Scientist: The target is a Streptomyces antibiotic biosynthesis monooxygenase: MPVVVATVRTKPGRREDVLAAFRRHTPAVHAEPGCLLYAVHSGEDRVTVIENWADQASLDAHSAGPALEAIGAEIAEALAAPVDVAVLQPVPAGEPGKDRLPQT

The starting binder is a nanobody, numbered sequentially along its chain: EVQLVESGGGLVQPGGSLTLSCAASGFTISSYGMAWYRQAPGKKRELVAYISERGNPRYMKSVKGRFTISRDNAKNSVYLQMNSLRAEDTAVYYCAAINIRTFFAYWGQGTLVTVSS

The predicted pose of the binder on its target:
């Protein structure tokens, strides 16, 4: 079950425009097969998405899918840097339920 | 040197047509999403049309049915056919090549379209 952390660095004053693009398309991403989590977070001049996918095939379909393509086109002019994408695997350790992403 | 060069802008009457062209050099467009944006004075730059690397187009609501984006990878070029032009279409139009993995873009310098009676 791959985990993805995608970080968008925004130009000064453009974070809200980027958040608006994610708000427009997040419902479509949630409807994609195998989307377990797609959670958008804001920080100082950044927007970070924390994702969990059922399998690599579901993540690959998302990566090539129309919702992400629309987001990319809508945010391109507001980026300060290339989007940074990390594809991660869980490392189980310690107390069960505290070593995994919450299922909400 | 990476460049996108727009051409085909000009003055046109309402109801008229224009074809914008965007020629890329220093890279090949085949692995990029290609887009046209526009910016009217005092307004934010807005996405007008996008065509994926696979050739699937998308349009903003106000231009759907009037504008057509196309790409010719062999000529390393992207086009915007604009029909039934209206005064509110007046803007500087920019071509962009958007990296499909990082969404970072190369930008053209823009071409002015003026729709006036």

Where do they meet?

Colleague: On the target's helix from Leu68 to Glu77 and the following loop, Leu79 to Val83. The binder's CDR2 and framework lie against the helix, and its CDR3 spans helix and loop. All structures and binding outcomes here are predictions, not measurements.

Scientist: Take Phe103→Leu and Phe104→Ile in the binder's CDR3. Phe103 rests on target Leu68, Gly72 and Val83, and Phe104 covers the target loop from Leu79 to Pro82. Will the target be bound less tightly?

Colleague: Yes, far less tightly, by prediction. No reliable pose emerges. Both replacements are hydrophobic, so the pair probably needs size or flat rings too.

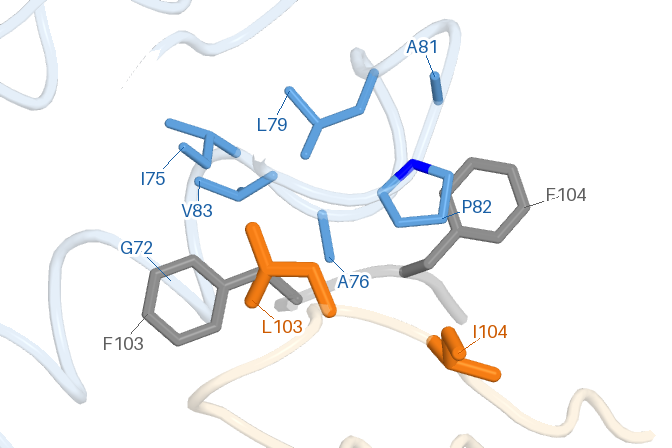
Phe103→Leu and Phe104→Ile near target Gly72, Pro82 and Val83, with old side chains gray, new ones orange and target residues blue. Each close-up shows one of several predicted models, with close polar atoms joined by dashes; the text counts only contacts that most of the models share.

Scientist: Next come Ser52→Lys, Thr102→Phe and Phe104→Val. Ser52, in CDR2, grazes target Glu69. Thr102, near the loop-covering Phe104, leans on target Pro82 and shares a backbone hydrogen bond with target Val83. Which way, if any, does binding move?

Colleague: Sharply downward in the model, with no dependable placement. Valine may cover too little loop, or Phe102 may disturb the backbone pairing, but the three mutations can't be separated.

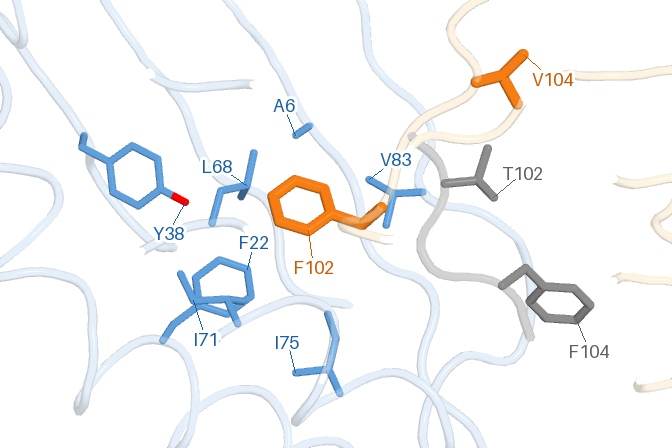
Thr102→Phe and Phe104→Val, shown with target Leu68, Ile75 and Val83.

Scientist: Thr102→Arg and Phe104→Leu replace the same two neighbours of target Pro82. Is affinity enhanced over the baseline?

Colleague: No, predicted affinity is greatly diminished, so the starting design remains our baseline. The pose is uncertain, though a long, charged arginine and a smaller leucine plausibly suit this nonpolar loop poorly.

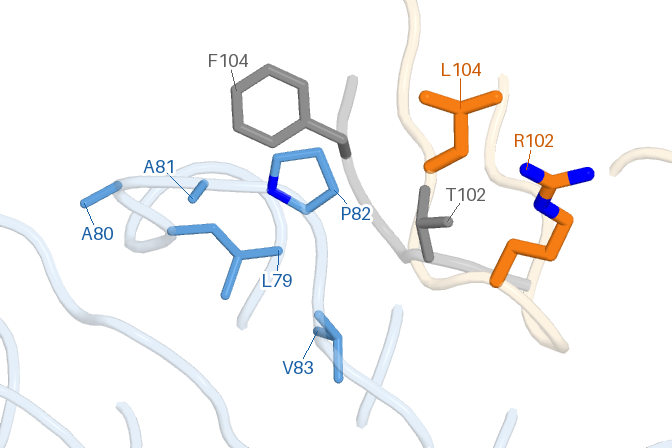
Thr102→Arg and Phe104→Leu beside target Leu79 to Val83.

Scientist: Consider Tyr50→Phe and Phe104→Trp. Tyr50, in CDR2, lies on target Glu69 and Ala73, and Phe104 on the loop. A labmate expects poorer binding. Do you agree?

Colleague: No, it is predicted to bind far more strongly, and becomes the baseline. Both rings keep the same partners. The loop's small alanines and proline leave room for a broad ring, so I suspect tryptophan covers them more fully, although removing the hydroxyl could also matter.

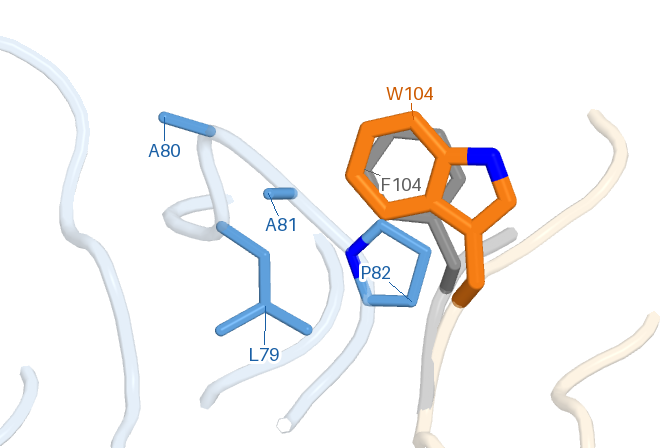
Phe104→Trp beside target Leu79, Ala80, Ala81 and Pro82.

Scientist: In CDR2, Arg54 just reaches target Ala64, and Arg58 brushes target His25, Pro66 and Ala70. True or false: Arg54→Asp with Arg58→Leu strengthens binding.

Colleague: False; computed binding gets weaker. Asp54 has no lasting contact, Leu58 sits on target Ala70, and binder Glu53 is no longer close to target Glu69. Those contacts don't explain the loss. Perhaps making CDR2 so much more negative is unfavorable beside an acidic helix.

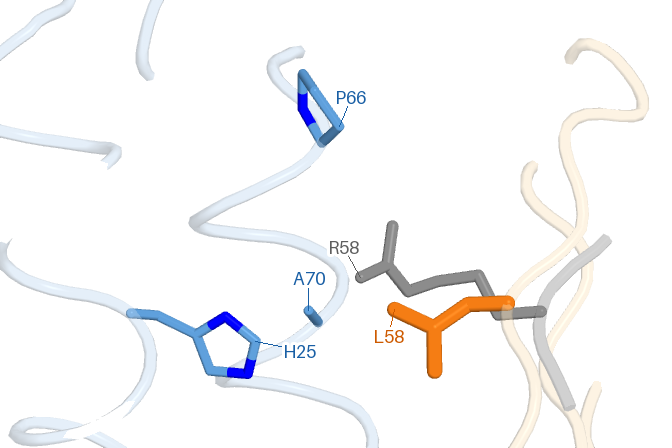
Arg58→Leu near target His25, Pro66 and Ala70.

Scientist: Ser31, in CDR1, has no stable target contact, while the baseline's Glu53 sits near target Glu69. Is the target held less tightly after Ser31→Pro and Glu53→Ile?

Colleague: No, more tightly in the prediction, and both mutations carry forward. Pro31 stays off the target, Ile53 skims Glu69, and binder Leu47 gains contact with target Glu74. Relief of repulsion between the two glutamates is the likeliest reason, though proline could help by stiffening CDR1.

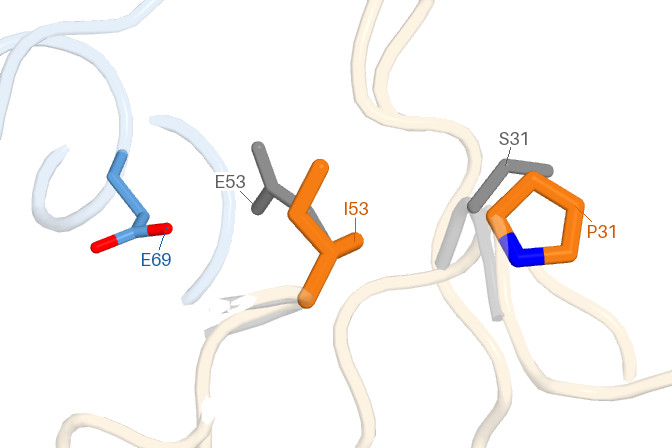
Glu53→Ile and Ser31→Pro, shown with target Glu69.

Scientist: Thr102 pairs with target Val83, and Trp104 covers the adjoining loop. In what direction, if any, would Thr102→Met and Trp104→Phe move binding?

Colleague: Steeply downward, as modelled, and no convincing complex forms. Phenylalanine at 104 supports a pose in the starting design, so methionine may be adding to the cost of the smaller ring.

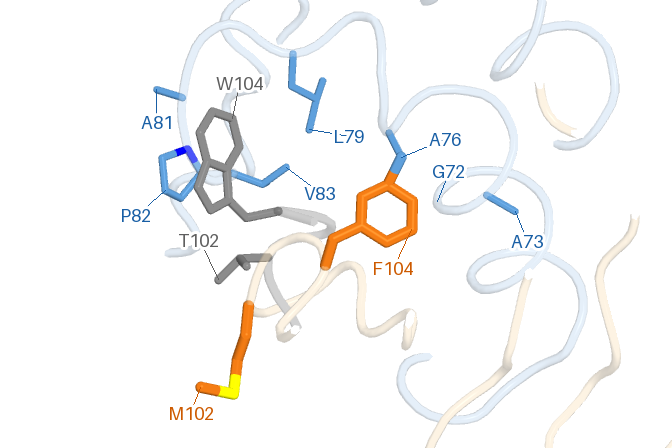
Thr102→Met and Trp104→Phe near target Leu79, Pro82 and Val83.

Scientist: Now Arg101→His and Phe103→Tyr, both in CDR3. Arg101 grazes target Val85, and Phe103 nestles among target Leu68, Gly72, Ile75 and Val83. Does this design show enhanced affinity?

Colleague: No, computed affinity is much diminished. His101 still grazes Val85, while Tyr103 loses Ile75 and keeps the rest. A hydroxyl is costly to bury without a hydrogen-bond partner, which may be the trouble in this greasy patch, but histidine could share the blame.

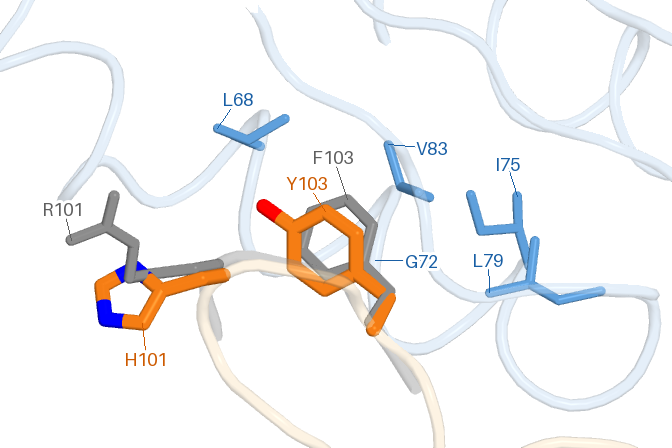
Phe103→Tyr and Arg101→His, shown with target Leu68, Gly72, Ile75 and Val83.

Scientist: In this baseline, Arg58 touches target Ala70 and hydrogen-bonds to the backbone of target Pro66, while Trp104 spans the loop. Is my labmate right that Arg58→Met with Trp104→Gln binds more poorly?

Colleague: Yes, far more poorly, by prediction. Met58 keeps Ala70 without the hydrogen bond, and Gln104 touches only target Pro82. The backbone of binder Ile53 gains a hydrogen bond to target Glu69, but that apparently can't offset a flexible, polar glutamine leaving most of the loop bare.

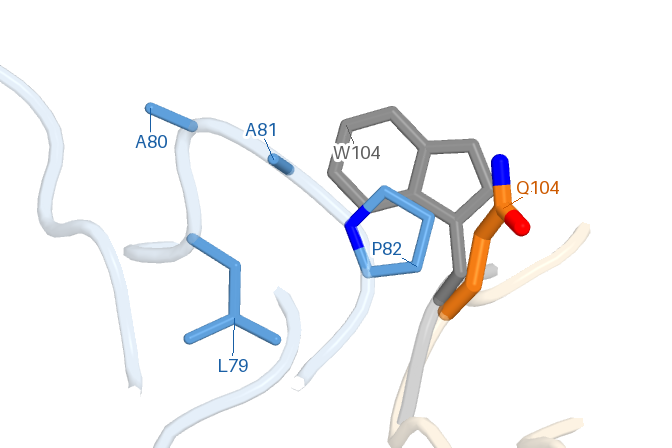
Trp104→Gln beside target Leu79 to Pro82.

Scientist: Take those same residues, facing target Pro66 and Ala70 and the loop. True or false: Arg58→Tyr with Trp104→Met strengthens binding.

Colleague: False; modelled binding weakens. Tyr58 keeps Ala70 and hydrogen-bonds to target Glu74, and binder Arg45 gains a salt bridge with target Glu77. However, Met104 reaches only target Ala81 and Pro82, and binder Ile98 loses target Ala76. The lost nonpolar coverage seems to outweigh the polar gains.

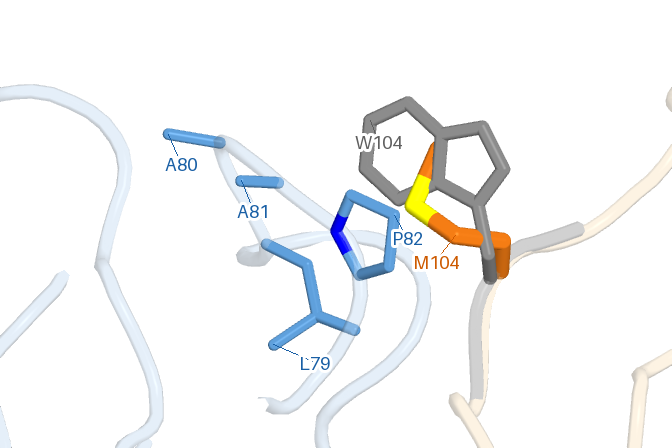
Trp104→Met beside target Leu79 to Pro82.

Scientist: What about Ser52→Arg, Arg58→Gly and Phe103→Thr? On the target, Ser52 skims Glu69, Arg58 holds Pro66 and Ala70, and Phe103 fills the patch around Gly72. Will binding be looser?

Colleague: Yes, it is expected to be far looser, with no trustworthy pose. Threonine is probably too small and polar for that patch, and glycine leaves no side chain for Ala70, but no single cause is isolated.

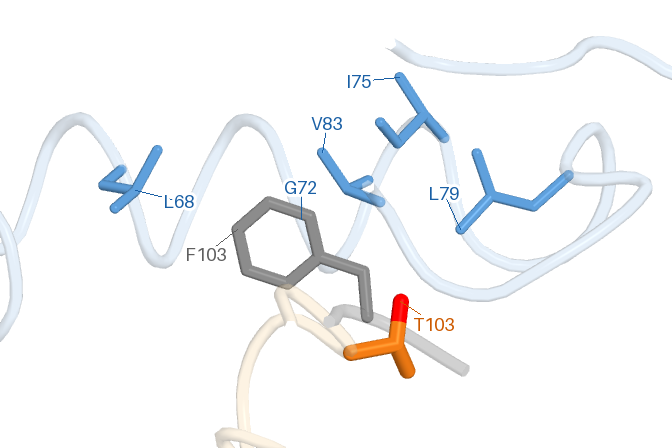
Phe103→Thr near target Leu68, Gly72, Ile75 and Val83.

Scientist: Phe50 lies on target Glu69 and Ala73, and Ile53 lightly touches that glutamate. Where do Phe50→Tyr and Ile53→Arg take binding?

Colleague: Predicted binding stays about where it is, and the baseline stands. Tyr50 keeps both contacts and adds a hydrogen bond to Glu69, while Arg53 finds no steady partner. The effects may cancel, or an exposed hydrogen bond may gain little over bonding to water.

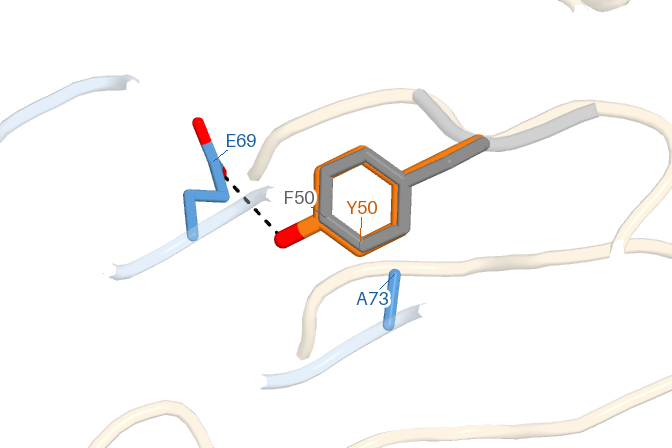
Phe50→Tyr beside target Glu69 and Ala73.

Scientist: Ser52 sits at the edge of target Glu69, and Ile98, in CDR3, presses on target Ala73 and Ala76. Do Ser52→Pro and Ile98→Tyr enhance affinity?

Colleague: No, it is greatly diminished in the model. Pro52 meets Glu69, and Tyr98 trades Ala76 for Glu69 while keeping Ala73. Target Ala70 now touches binder Phe50 and loses binder Arg58. The bulky tyrosine may shift the binder along the helix, or proline may distort CDR2.

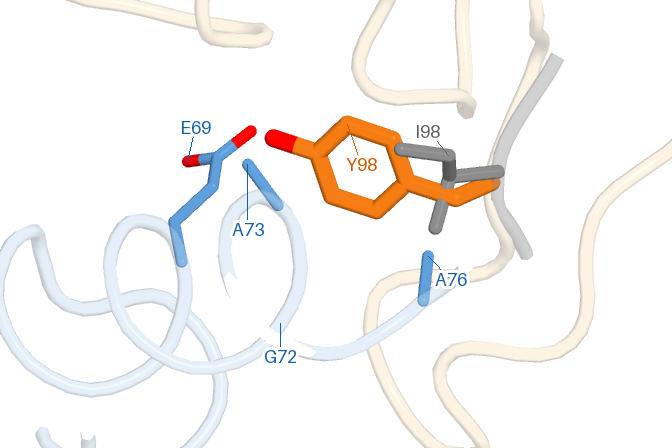
Ile98→Tyr near target Glu69, Ala73 and Ala76.

Scientist: Ile53→Arg and Thr102→Leu change the light contact with target Glu69 and the residue against target Pro82 and Val83. My labmate suspects poorer binding. Your opinion?

Colleague: The prediction agrees: much poorer, with no settled pose. Arg53 is tolerated alongside Tyr50, so suspicion falls on Leu102. Threonine branches close to the backbone and favors an extended shape, which may support the pairing with Val83.

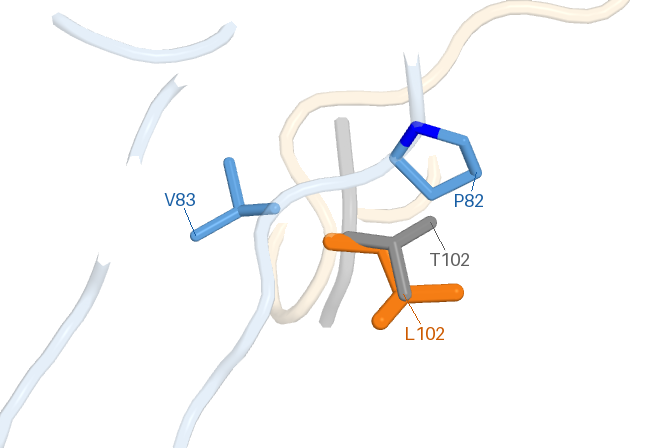
Thr102→Leu beside target Pro82 and Val83.

Scientist: Return to Arg58, on target Pro66 and Ala70, and Trp104, on the loop. True or false: Arg58→Asn with Trp104→Val strengthens binding.

Colleague: False; computed binding is far weaker, and the binder can't be placed reliably. Valine presumably can't span the loop, though asparagine's share is unknown.

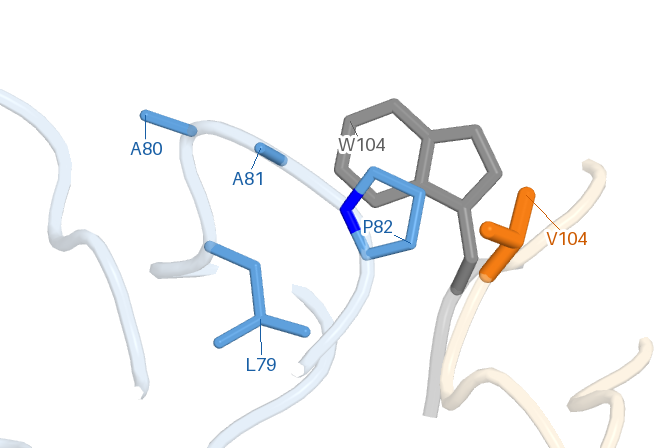
Trp104→Val, laid onto the earlier design's pose, beside target Leu79 to Pro82.

Scientist: Now Arg58→Leu and Phe103→Trp. Arg58 has those same contacts, and Phe103 touches target Leu68, Gly72, Ile75 and Val83. Is the target bound less tightly?

Colleague: No, about equally tightly by prediction, so neither is kept. Trp103 holds those partners and adds target Ile71. Leu58 keeps target Ala70 without the hydrogen bond, and binder Ile98 loses target Ala73. The patch seems to accept a larger, mostly nonpolar ring, with no net gain in this pairing.

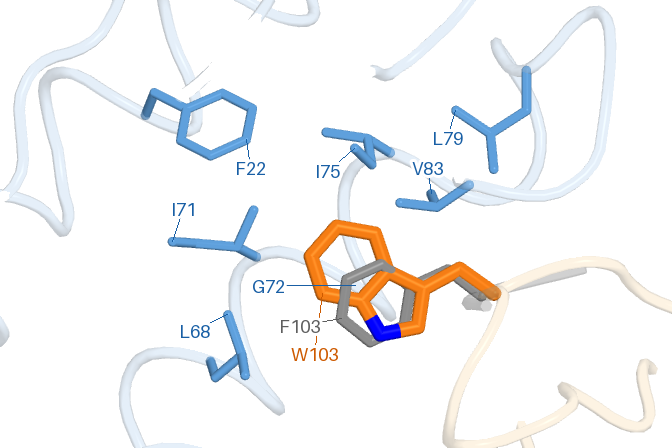
Phe103→Trp among target Leu68, Ile71, Ile75 and Val83.

Scientist: Try Phe50→Tyr, Pro57→Thr and Arg58→Leu, all in CDR2. On the target, Phe50 meets Glu69 and Ala73, Pro57 nothing consistently, and Arg58 Pro66 and Ala70. Which way does binding go, if it moves?

Colleague: Upward, as modelled, and this becomes the baseline. Tyr50 adds its hydrogen bond to Glu69, Leu58 rests on Ala70, and Thr57 has no steady contact, while binder Phe103 loses target Ile75. Tyr50 and Leu58 each appear in earlier designs without a gain, so they may work together, or replacing proline may let CDR2 settle better.

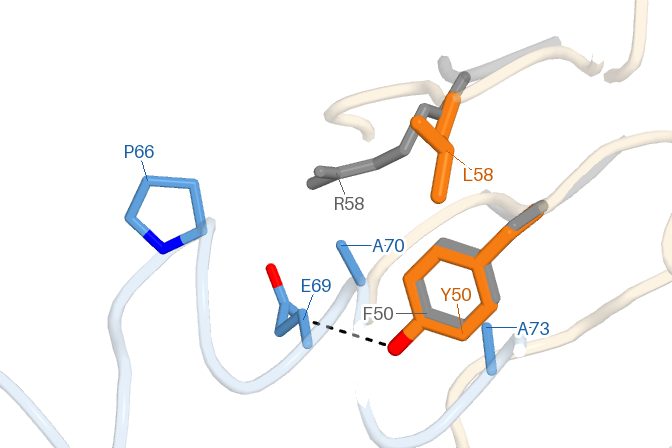
Phe50→Tyr and Arg58→Leu near target Pro66, Glu69, Ala70 and Ala73.

Scientist: Arg101 brushes target Val85, and Trp104 covers target Leu79 to Pro82. Do Arg101→Gly and Trp104→Phe enhance affinity over that baseline?

Colleague: No, predicted affinity falls a long way. Both keep their partners, so the contacts don't explain it. Phenylalanine may bury less of the same surface, and glycine may loosen CDR3.

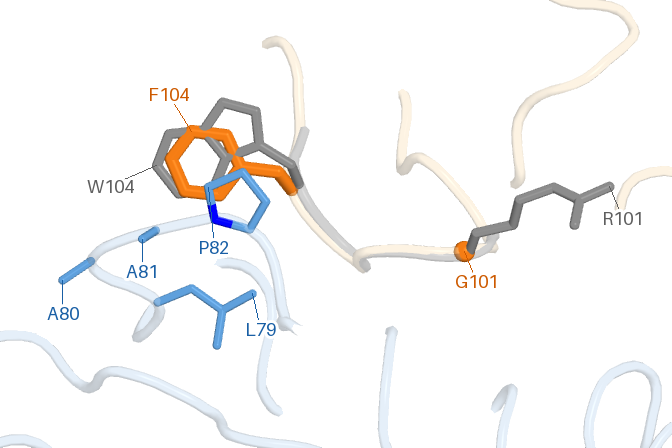
Trp104→Phe and Arg101→Gly, shown with target Leu79 to Pro82.

Scientist: Pro31 is off the target, Leu58 is on target Ala70, and Trp104 is on the loop. Is it true, as my labmate thinks, that Pro31→Thr, Leu58→Arg and Trp104→Phe give poorer binding?

Colleague: Yes, far poorer in the model. Thr31 has no steady contact, Arg58 only skims target His25, Ala70 and Glu74, and binder Leu47 loses Glu74. Phe104 keeps the loop contacts, yet every design that gives up Trp104 fares worse, suggesting that the larger ring matters.

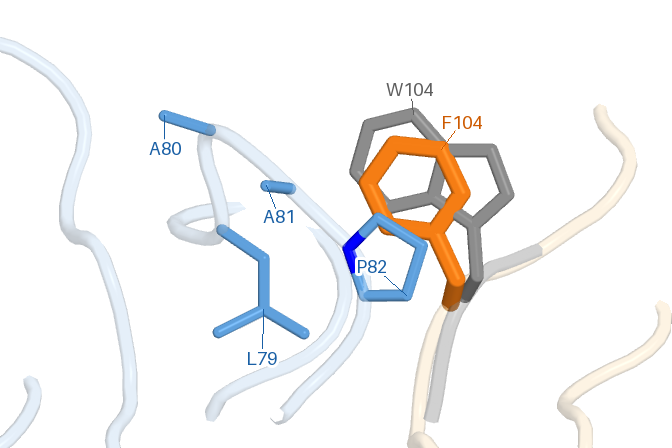
Trp104→Phe beside target Leu79 to Pro82.

Scientist: Which design comes out best overall?

Colleague: The one carrying Ser31→Pro, Glu53→Ile, Pro57→Thr, Arg58→Leu and Phe104→Trp. Its interface is confidently modelled, and it is predicted to bind far better than the start: EVQLVESGGGLVQPGGSLTLSCAASGFTISPYGMAWYRQAPGKKRELVAYISIRGNTLYMKSVKGRFTISRDNAKNSVYLQMNSLRAEDTAVYYCAAINIRTFWAYWGQGTLVTVSS

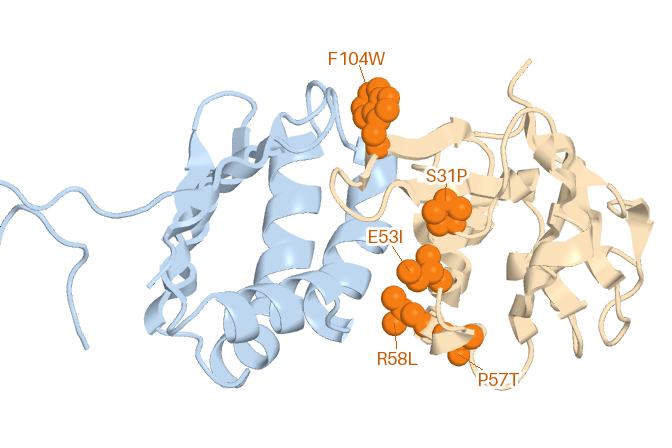
The final complex, with the target pale blue, the binder pale orange and side chains that differ from the start as orange spheres.

Scientist: So what does this target want from a binder?

Colleague: The mutations come in groups, so individual preferences are inferred. In CDR3, the predictions favor tryptophan at 104 across the target loop, phenylalanine or tryptophan at 103 between helix and loop, Thr102 pairing with target Val83, and Ile98 against the helix's alanines.

In CDR2, they favor Tyr50, Thr57 and Leu58 together, with an uncharged residue at 53 near target Glu69. The framework contacts go untested: binder Tyr37, Arg45, Leu47 and Trp107 gather around target Ala73, Glu74 and Glu77, and binder Lys44 forms a salt bridge with target Asp17.

They disfavor smaller or more polar side chains at binder positions 103 and 104, bulkier ones at 98 and 102, and extra negative charge facing the acidic helix. Above all, they favor broad aromatic coverage of the target's nonpolar surface, which added polar contacts don't appear to replace.